Engineer: The target is a glycerol dehydratase reactivase beta/small subunit family protein from an unclassified Haladaptatus, possibly just one domain of it: MSNTVPSLRPQILVYHHGGRCDVLDFVEYGIEEEGVPWQVERIPRDELLMVANMAAEDSRLGIGIAIGDGNPSRIVLQHERMPEEQPIFDLSSPTTTQARLLGANSARLAKRTPLKRIRE

The starting binder is a nanobody: EVQLVESGGGLVQAGGSLRLSCAASGSISDSLAIGWYRQAPGKQRVVVASILPFGILYYSNSVKGRFTISRDNAKNTVYLQMNSLKPEDTAVYYCWLLDYDLEQYWGQGTQVTVSS

Folding the sequences together gives this model.
Amino acid sequence: MSNTVPSLRPQILVYHHGGRCDVLDFVEYGIEEEGVPWQVERIPRDELLMVANMAAEDSRLGIGIAIGDGNPSRIVLQHERMPEEQPIFDLSSPTTTQARLLGANSARLAKRTPLKRIRE
Amino acid sequence: EVQLVESGGGLVQAGGSLRLSCAASGSISDSLAIGWYRQAPGKQRVVVASILPFGILYYSNSVKGRFTISRDNAKNTVYLQMNSLKPEDTAVYYCWLLDYDLEQYWGQGTQVTVSS
């Protein structure tokens, strides 16, 4: 079609503080395996609960992930219907396996399929 | 559609205890989140405690150590045990459920009044 209105992009939003890191890569692998679109953007803010809530509110799917590469590192999975202070998952010092599972769970939440357990 | 009915509110002196119950008309085992909000007069409704996936528990900082959330899936009921109550805990307490279809359900609320 030659003339179309720009399509809206319902996507999971991933906001990360620093540069690319293993945690980010494995979050992306987890989302990709579940087949839901996502977009990564750098938001260099330390308040990760706020950043995850922003990502969820900015997402047309209502789903946001915040990644902090500090010490300790941290990933937060949030939905727009959840309070900012109460994310669905909030992992400190995640392994790459945990990051991949969190990514998969963000996509499963969008698809309304059962979540996978992430041990802490 | 899920209906939520709270009970157990009332008037209590500071330092006292109350146990709130929320009976659900459907299964609560499939909820993404289930828990309690409260709303004090003239204030916005804020989360108090929740049960998240896989039994992870959340408590707001103002109630940590004093309140305990629990559930009985066989009875489709969630509880809030409220100990060491303070006048600041005075509010209407609402049961809240977010299902995996991302629909929210609210109870009618139950008044808790803590006198000094």
């Amino acid at each position: 079609m030659s003339n179309t209105v720009p399509s809206l992009r319902p996507q999971i939003l991933v906001y990360h503080h620093g540069g690319r890191c293993d945690v980010l890569d494995f979050v992306e692998y987890g989302i990709e395996e579940e087949g839901v679109p996502w977009q990564v953007e750098r938001i260099p803010r330390d308040e990760l609960l706020m950043v995850a809530n922003m990502a969820a509110e900015d997402s047309r799917l209502g789903i946001g992930i915040a990644i902090g590469d500090g010490n300790p590192s941290r990933i937060v999975l949030q939905h727009e219907r959840m309070p900012e202070e109460q994310p669905i998952f909030d992992l400190s010092s995640p392994t790459t396996t945990q990051a991949r599972l969190l990514g998969a769970n963000s996509a499963r939440l969008a698809k309304r399929t059962p979540l996978k357990r992430i041990r802490e | 559609e899920v209906q939520l009915v709270e009970s157990g509110g009332g008037l209590v002196q500071a330092g006292g205890s109350l146990r709130l119950s929320c009976a659900a008309s459907g299964s609560i085992s499939d909820s993404l989140a289930i828990g309690w909000y409260r709303q004090a007069p003239g204030k916005q409704r804020v989360v108090v405690a929740s049960i998240l996936p896989f039994g992870i528990l959340y408590y707001s900082n103002s109630v940590k150590g004093r309140f305990t959330i629990s559930r009985d899936n066989a009875k489709n009921t969630v509880y809030l045990q409220m100990n060491s109550l303070k006048p600041e805990d005075t509010a209407v307490y609402y049961c809240w459920l977010l299902d995996y279809d991302l629909e929210q359900y609210w109870g009618q609320g139950t008044q808790v009044t803590v006198s000094s």

How does it sit?

Analyst: All structures and binding outcomes here are computed predictions, not laboratory measurements. Numbering runs sequentially along each chain, with no antibody scheme.

The nanobody covers the target's stretch from His79 to Phe89, along with helical Leu109 and the loop around Leu115. In CDR1, Leu32 touches target Ile88 and Leu109, and Ala33 meets Met82. In CDR2, Ser50 hydrogen-bonds to target Gln86, while Pro53 and Phe54 lie against Leu115. CDR3 reaches target His79, Arg81, Met82 and Leu115.

Engineer: What does p.Ile56Thr + p.Trp96Tyr do?

Analyst: It is predicted to improve binding. In CDR2, Ile56 only grazes target Phe89, and threonine makes no stable contact. In CDR3, Trp96 rests on target Met82, whereas tyrosine just brushes Arg81. These contacts don't explain the gain, but both mutations enter the incumbent, the best design so far.

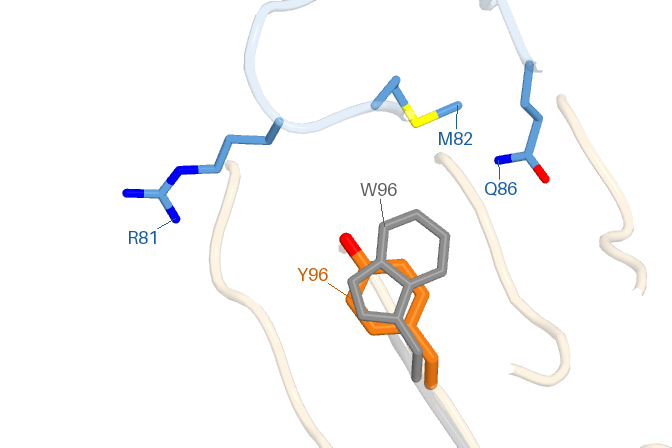
The p.Trp96Tyr site near target Arg81, Met82 and Gln86, with the old side chain gray, the new one orange and target residues blue. The close-ups each come from a single predicted structure, whose polar contacts are dashed; the text follows the consensus of the predictions, so the two can differ.

Engineer: How about p.Leu32Asn + p.Leu102Phe?

Analyst: The predicted effect is strongly negative. Leu32 normally covers target Ile88 and Leu109, and CDR3's Leu102 meets His79, but the variant has no reliable placement. Polar asparagine may suit that hydrophobic patch poorly, though the pair doesn't isolate it.

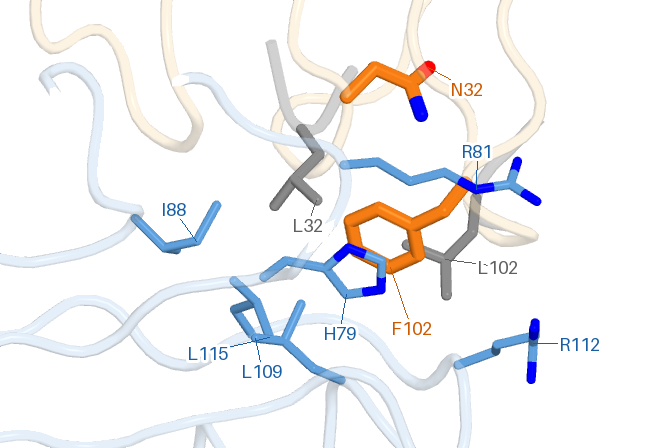
Mutations p.Leu32Asn and p.Leu102Phe, with target His79, Arg81, Ile88 and Leu109.

Engineer: And p.Leu52Ile + p.Tyr58Gln, both in CDR2?

Analyst: They are predicted to impair binding severely. Residue 52 moves from target Gln86 to Ile88. Gln58 keeps tyrosine's contact with target Gln86 and hydrogen-bonds to the Pro87 backbone, but loses Glu85. A new hydrogen bond need not pay off, since polar groups give up water to form it.

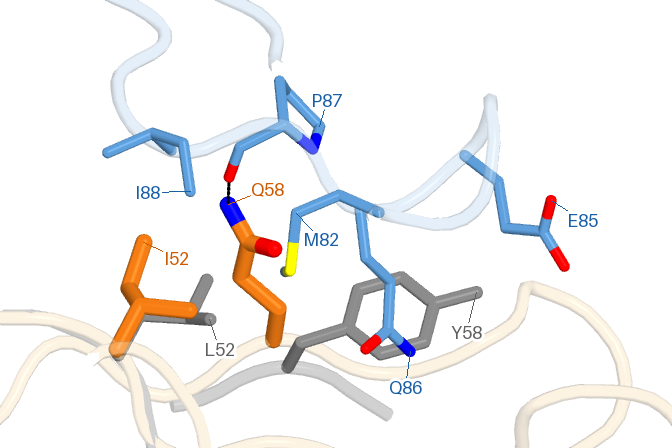
Mutations p.Leu52Ile and p.Tyr58Gln, with target Glu85, Gln86, Pro87 and Ile88.

Engineer: What about p.Phe54Tyr + p.Leu98Ile?

Analyst: The pair is predicted to be very harmful. Phe54 normally nestles among target Phe89, Leu115, Lys116 and Arg117, and CDR3's Leu98 lies on Arg81 and Met82. The variant's pose is uncertain, so either the added hydroxyl or the shifted branch could be responsible.

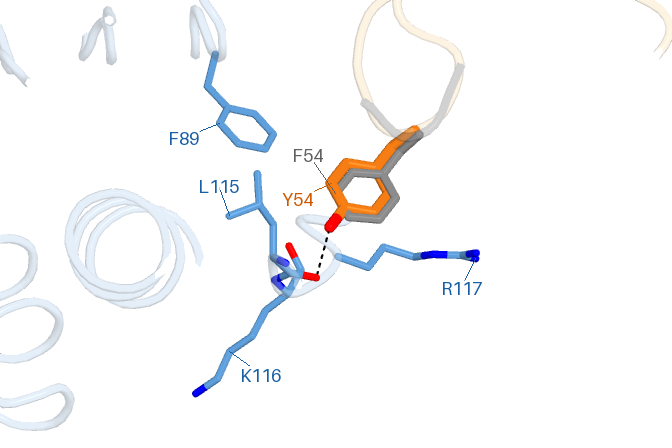
The p.Phe54Tyr site, with target Phe89, Leu115, Lys116 and Arg117.

Engineer: What comes of p.Leu102Phe + p.Gln104Glu in CDR3?

Analyst: The predicted effect is positive, and both join the incumbent. Phe102 gives up leucine's backbone hydrogen bond to target Arg81, but spreads from His79 to Leu109 and Arg112. Glu104 keeps glutamine's contact with target Arg81 and adds a salt bridge. The binder's Asp101 also pairs with Arg112, and its Tyr100 reaches Leu109. A broader ring and complementary charge plausibly both help.

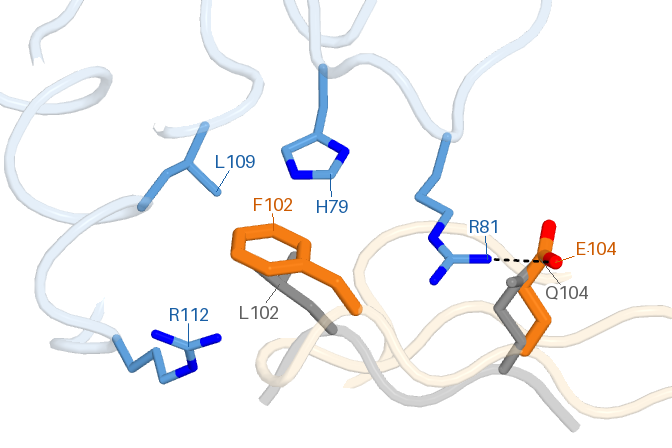
Mutations p.Leu102Phe and p.Gln104Glu, with target His79, Arg81, Leu109 and Arg112.

Engineer: How does p.Thr56Val + p.Phe102Leu fare?

Analyst: It is predicted to impair binding. Neither residue at 56 holds a contact. Leu102 regains the backbone bond to target Arg81 but leaves Leu109 and Arg112, and the Asp101 salt bridge disappears. This suggests the ring supports neighbouring CDR3 contacts.

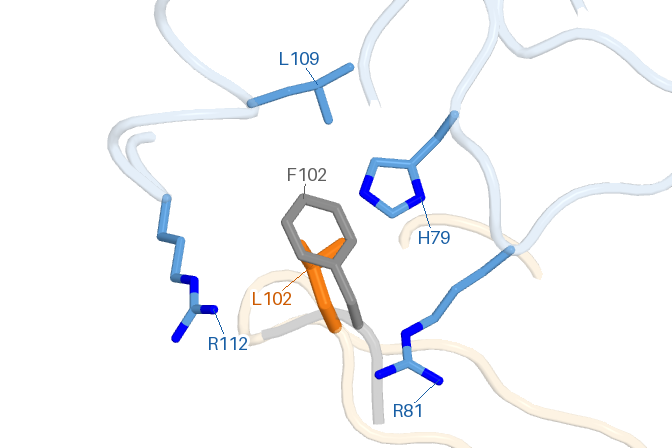
The p.Phe102Leu site, with target His79, Arg81, Leu109 and Arg112.

Engineer: Take p.Ala33Val + p.Phe54Leu.

Analyst: That is predicted to be harmful. Val33 touches target Met82 as alanine does. Leu54 retains target Phe89 and Arg117 but loses Leu115 and Lys116, perhaps because it cannot span the site like a flat ring. The binder's Leu32 also leaves target Ile88.

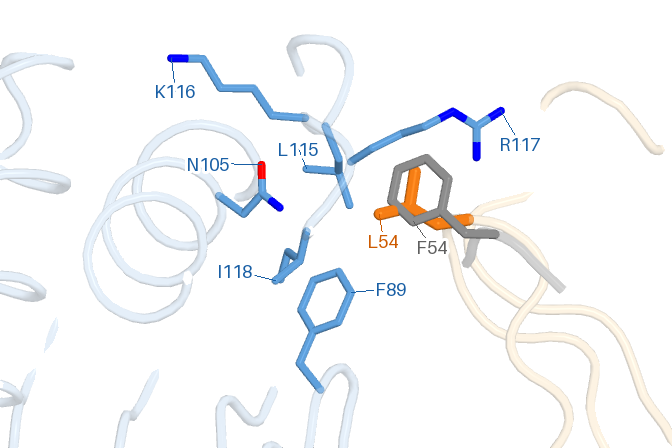
The p.Phe54Leu site, with target Phe89, Leu115, Lys116 and Arg117.

Engineer: What happens with p.Pro53Phe + p.Asp101Leu?

Analyst: The predicted effect is heavily negative. Phe53 keeps proline's contact with target Leu115 but loses Ile88. Leu101 touches target Arg112 without the charge for a salt bridge. The whole nanobody shifts, gaining target Thr113, Pro114 and Ile118 while Ala33 leaves Met82 and framework Tyr37 and Val47 leave Pro83.

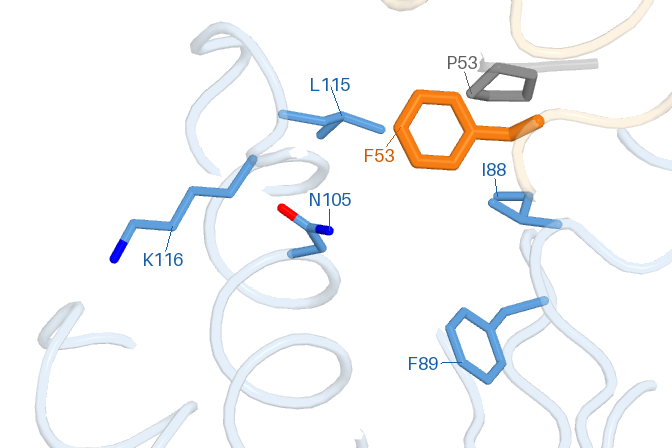
The p.Pro53Phe site, with target Ile88, Phe89 and Leu115.

Engineer: And p.Phe54Val + p.Tyr100Trp?

Analyst: They are predicted to impair binding greatly, and no dependable pose emerges. Valine may underfill the site beside target Phe89, while tryptophan may crowd Leu109 and Leu115, where Tyr100 normally rests. Their effects can't be separated.

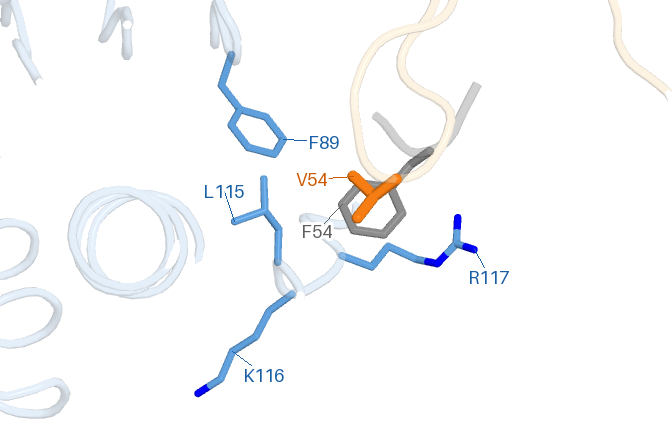
The p.Phe54Val site, with target Phe89, Leu115, Lys116 and Arg117.

Engineer: How about p.Leu32Pro + p.Tyr58Arg?

Analyst: This variant is predicted to be very harmful. Pro32 loses leucine's hold on target Ile88 and Leu109, plausibly for lack of reach. Arg58 keeps target Gln86 but drops Glu85, forming no salt bridge despite the opposite charge.

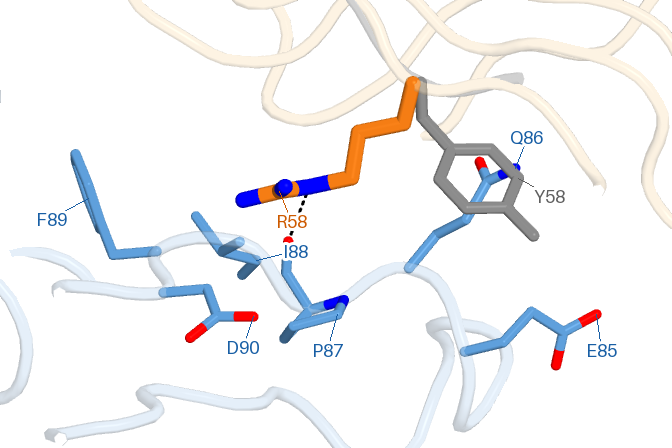
The p.Tyr58Arg site, with target Glu85, Gln86, Pro87 and Asp90.

Engineer: What does p.Phe54Trp + p.Tyr58His do?

Analyst: Its predicted effect is sharply negative. Trp54 hydrogen-bonds to the target's Lys116 backbone and keeps Arg117, but abandons Phe89 and Leu115. His58 retains target Gln86 without Glu85, and both CDR3 salt bridges vanish. The larger ring may fit too poorly to preserve the hydrophobic contacts.

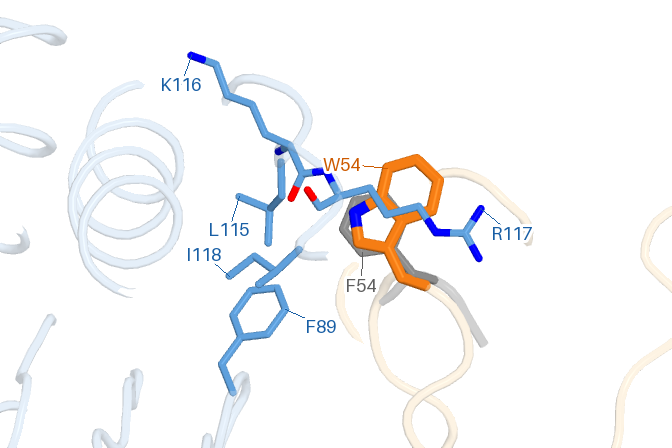
The p.Phe54Trp site, with target Phe89, Leu115, Lys116 and Arg117.

Engineer: Consider p.Leu52Ile + p.Asp101Tyr.

Analyst: It is predicted to impair binding substantially. Ile52 touches target Gln86 just as leucine does. Tyr101 lies against target Arg112 in place of the salt bridge, and Phe102 loses that arginine. As with leucine at 101, neutral bulk seems a poor substitute for charge.

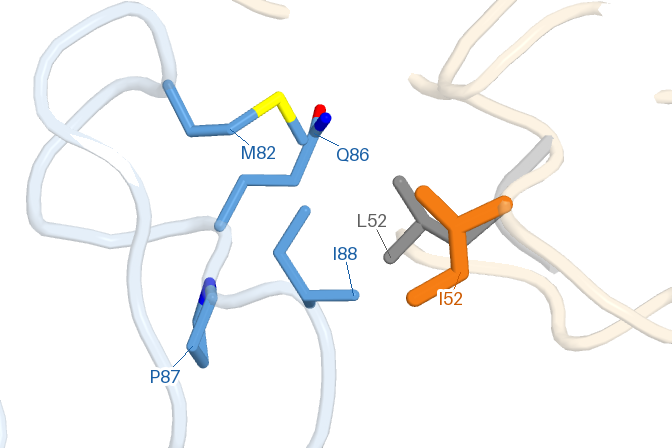
The p.Leu52Ile site, with target Met82, Gln86, Pro87 and Ile88.

Engineer: And p.Phe54Leu + p.Tyr58Phe?

Analyst: The pair is predicted to be highly harmful. Leu54 again misses target Leu115 and Lys116, while Phe58 keeps tyrosine's contacts with Glu85 and Gln86. The contacts don't explain why this falls further than the earlier Leu54 variant.

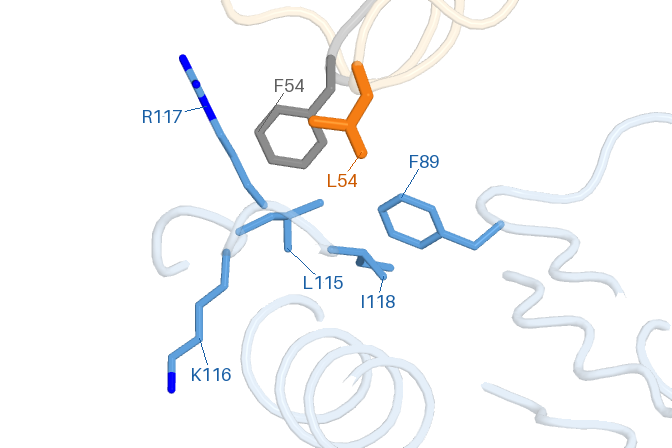
The p.Phe54Leu site, with target Phe89, Leu115, Lys116, Arg117 and Ile118.

Engineer: What about p.Pro53Ser + p.Phe54Ser?

Analyst: The predicted effect is strongly negative, and the nanobody can't be placed with confidence. Two small polar residues probably leave little to cover target Ile88, Phe89 and Leu115, and losing proline may loosen CDR2.

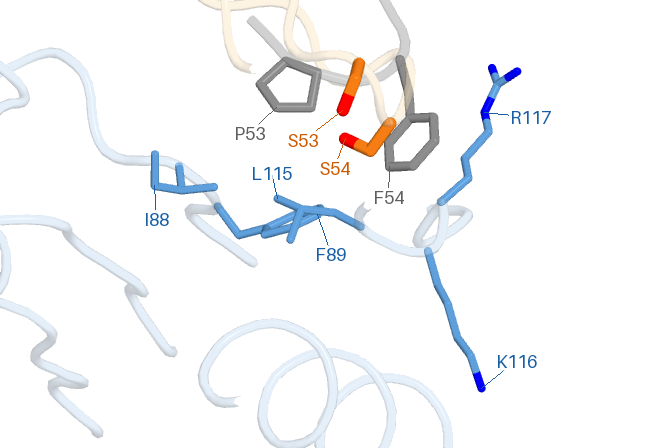
Mutations p.Pro53Ser and p.Phe54Ser, with target Ile88, Phe89, Leu115 and Arg117.

Engineer: How does p.Tyr58Ala + p.Tyr96Trp fare?

Analyst: It is predicted to be helpful, and the incumbent takes both. Ala58 keeps target Gln86 without Glu85. The restored Trp96 covers target Met82 and Pro83, where tyrosine only skims Arg81. Gln86 loses the binder's Leu52 but gains Val47 and a backbone hydrogen bond from Ser50. Alanine may let that target loop settle closer while tryptophan adds hydrophobic contact, though neither is isolated.

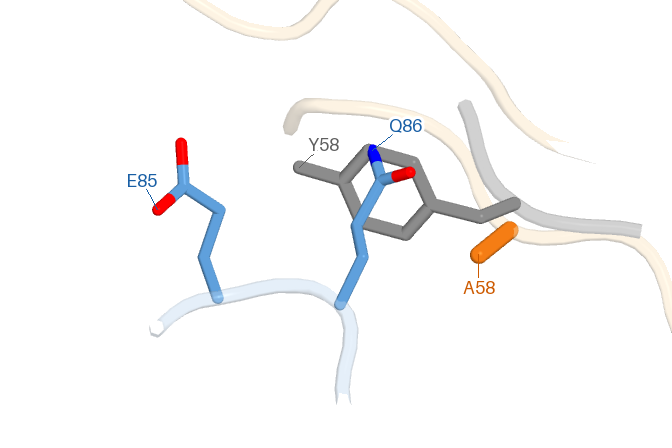
The p.Tyr58Ala site, with target Glu85 and Gln86.

Engineer: What comes of p.Leu52Ile + p.Phe102Leu?

Analyst: They are predicted to impair binding. Residue 52 is now marginal to the interface either way. Leu102 holds target His79 and Arg112 but loses Leu109, as does Tyr100, and the Asp101 salt bridge breaks again. That repetition supports a role for the ring.

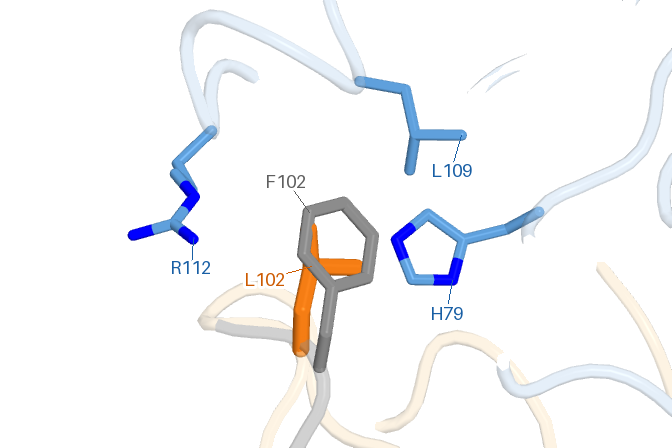
The p.Phe102Leu site, with target His79, Leu109 and Arg112.

Engineer: And p.Ala58Tyr + p.Leu98Tyr?

Analyst: The predicted effect is very negative. Tyr98 keeps leucine's contacts with target Arg81 and Met82 and adds a hydrogen bond to His79. Tyr58 regains target Glu85, but Gln86 loses Val47 and the Ser50 backbone bond. The added bulk may disturb the close fit.

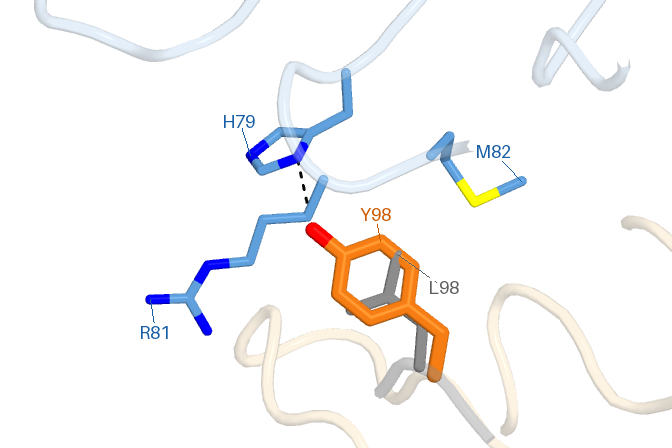
The p.Leu98Tyr site, with target His79, Arg81 and Met82.

Engineer: What about p.Pro53Leu + p.Trp96Tyr?

Analyst: It is predicted to be severely harmful. Leu53 keeps target Leu115 but loses Ile88, as does Leu32. Tyr96 gives up target Met82 and Pro83 for a glancing touch on Arg81. Since tyrosine at 96 appears in earlier incumbents, losing proline's compact ring may matter more.

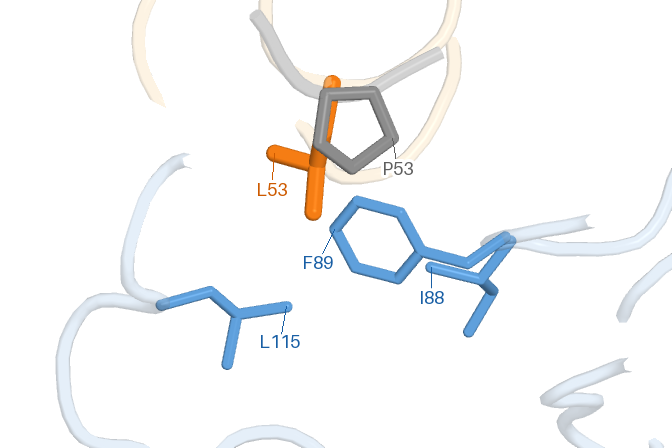
The p.Pro53Leu site, with target Ile88, Phe89 and Leu115.

Engineer: Which design comes out best overall?

Analyst: The one carrying p.Ile56Thr + p.Tyr58Ala + p.Leu102Phe + p.Gln104Glu, with Trp96 back as at the start. It is predicted to bind far better than the starting nanobody, with a confidently modelled interface.

Its sequence is: EVQLVESGGGLVQAGGSLRLSCAASGSISDSLAIGWYRQAPGKQRVVVASILPFGTLAYSNSVKGRFTISRDNAKNTVYLQMNSLKPEDTAVYYCWLLDYDFEEYWGQGTQVTVSS

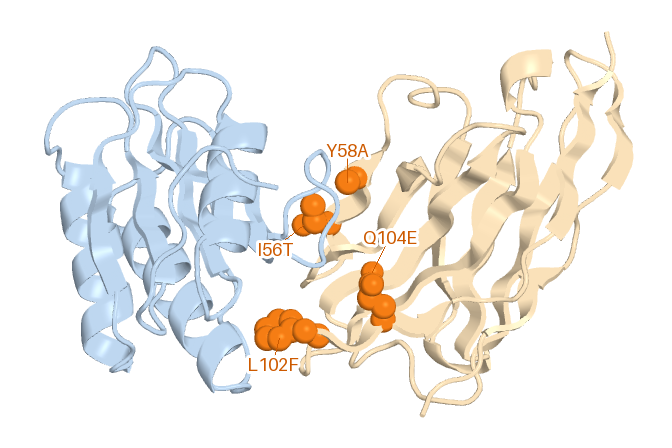
The whole final complex, with the target pale blue, the binder pale orange and side chains that differ from the start as orange spheres.

Engineer: So what does this target want from a binder?

Analyst: The predictions favor well-fitted hydrophobic side chains flanked by acidic ones, though paired mutations leave individual roles inferred. The binder's Leu32, Pro53, Phe54 and Tyr100 cover the target's Ile88, Phe89, Leu109 and Leu115. Phe102 spans target His79, Leu109 and Arg112, while Asp101 and Glu104 pair with Arg112 and Arg81. Trp96 and Leu98 cover target Met82. Alanine at 58, alongside Trp96, appears to leave room for target Gln86 to hydrogen-bond with the binder's Val48 and Ser50.

They disfavor replacing Pro53 or Phe54, even with similar residues, as well as putting asparagine or proline at 32, neutralizing 101 or shrinking 102. An extra hydrogen bond does not appear to make up for disrupted packing.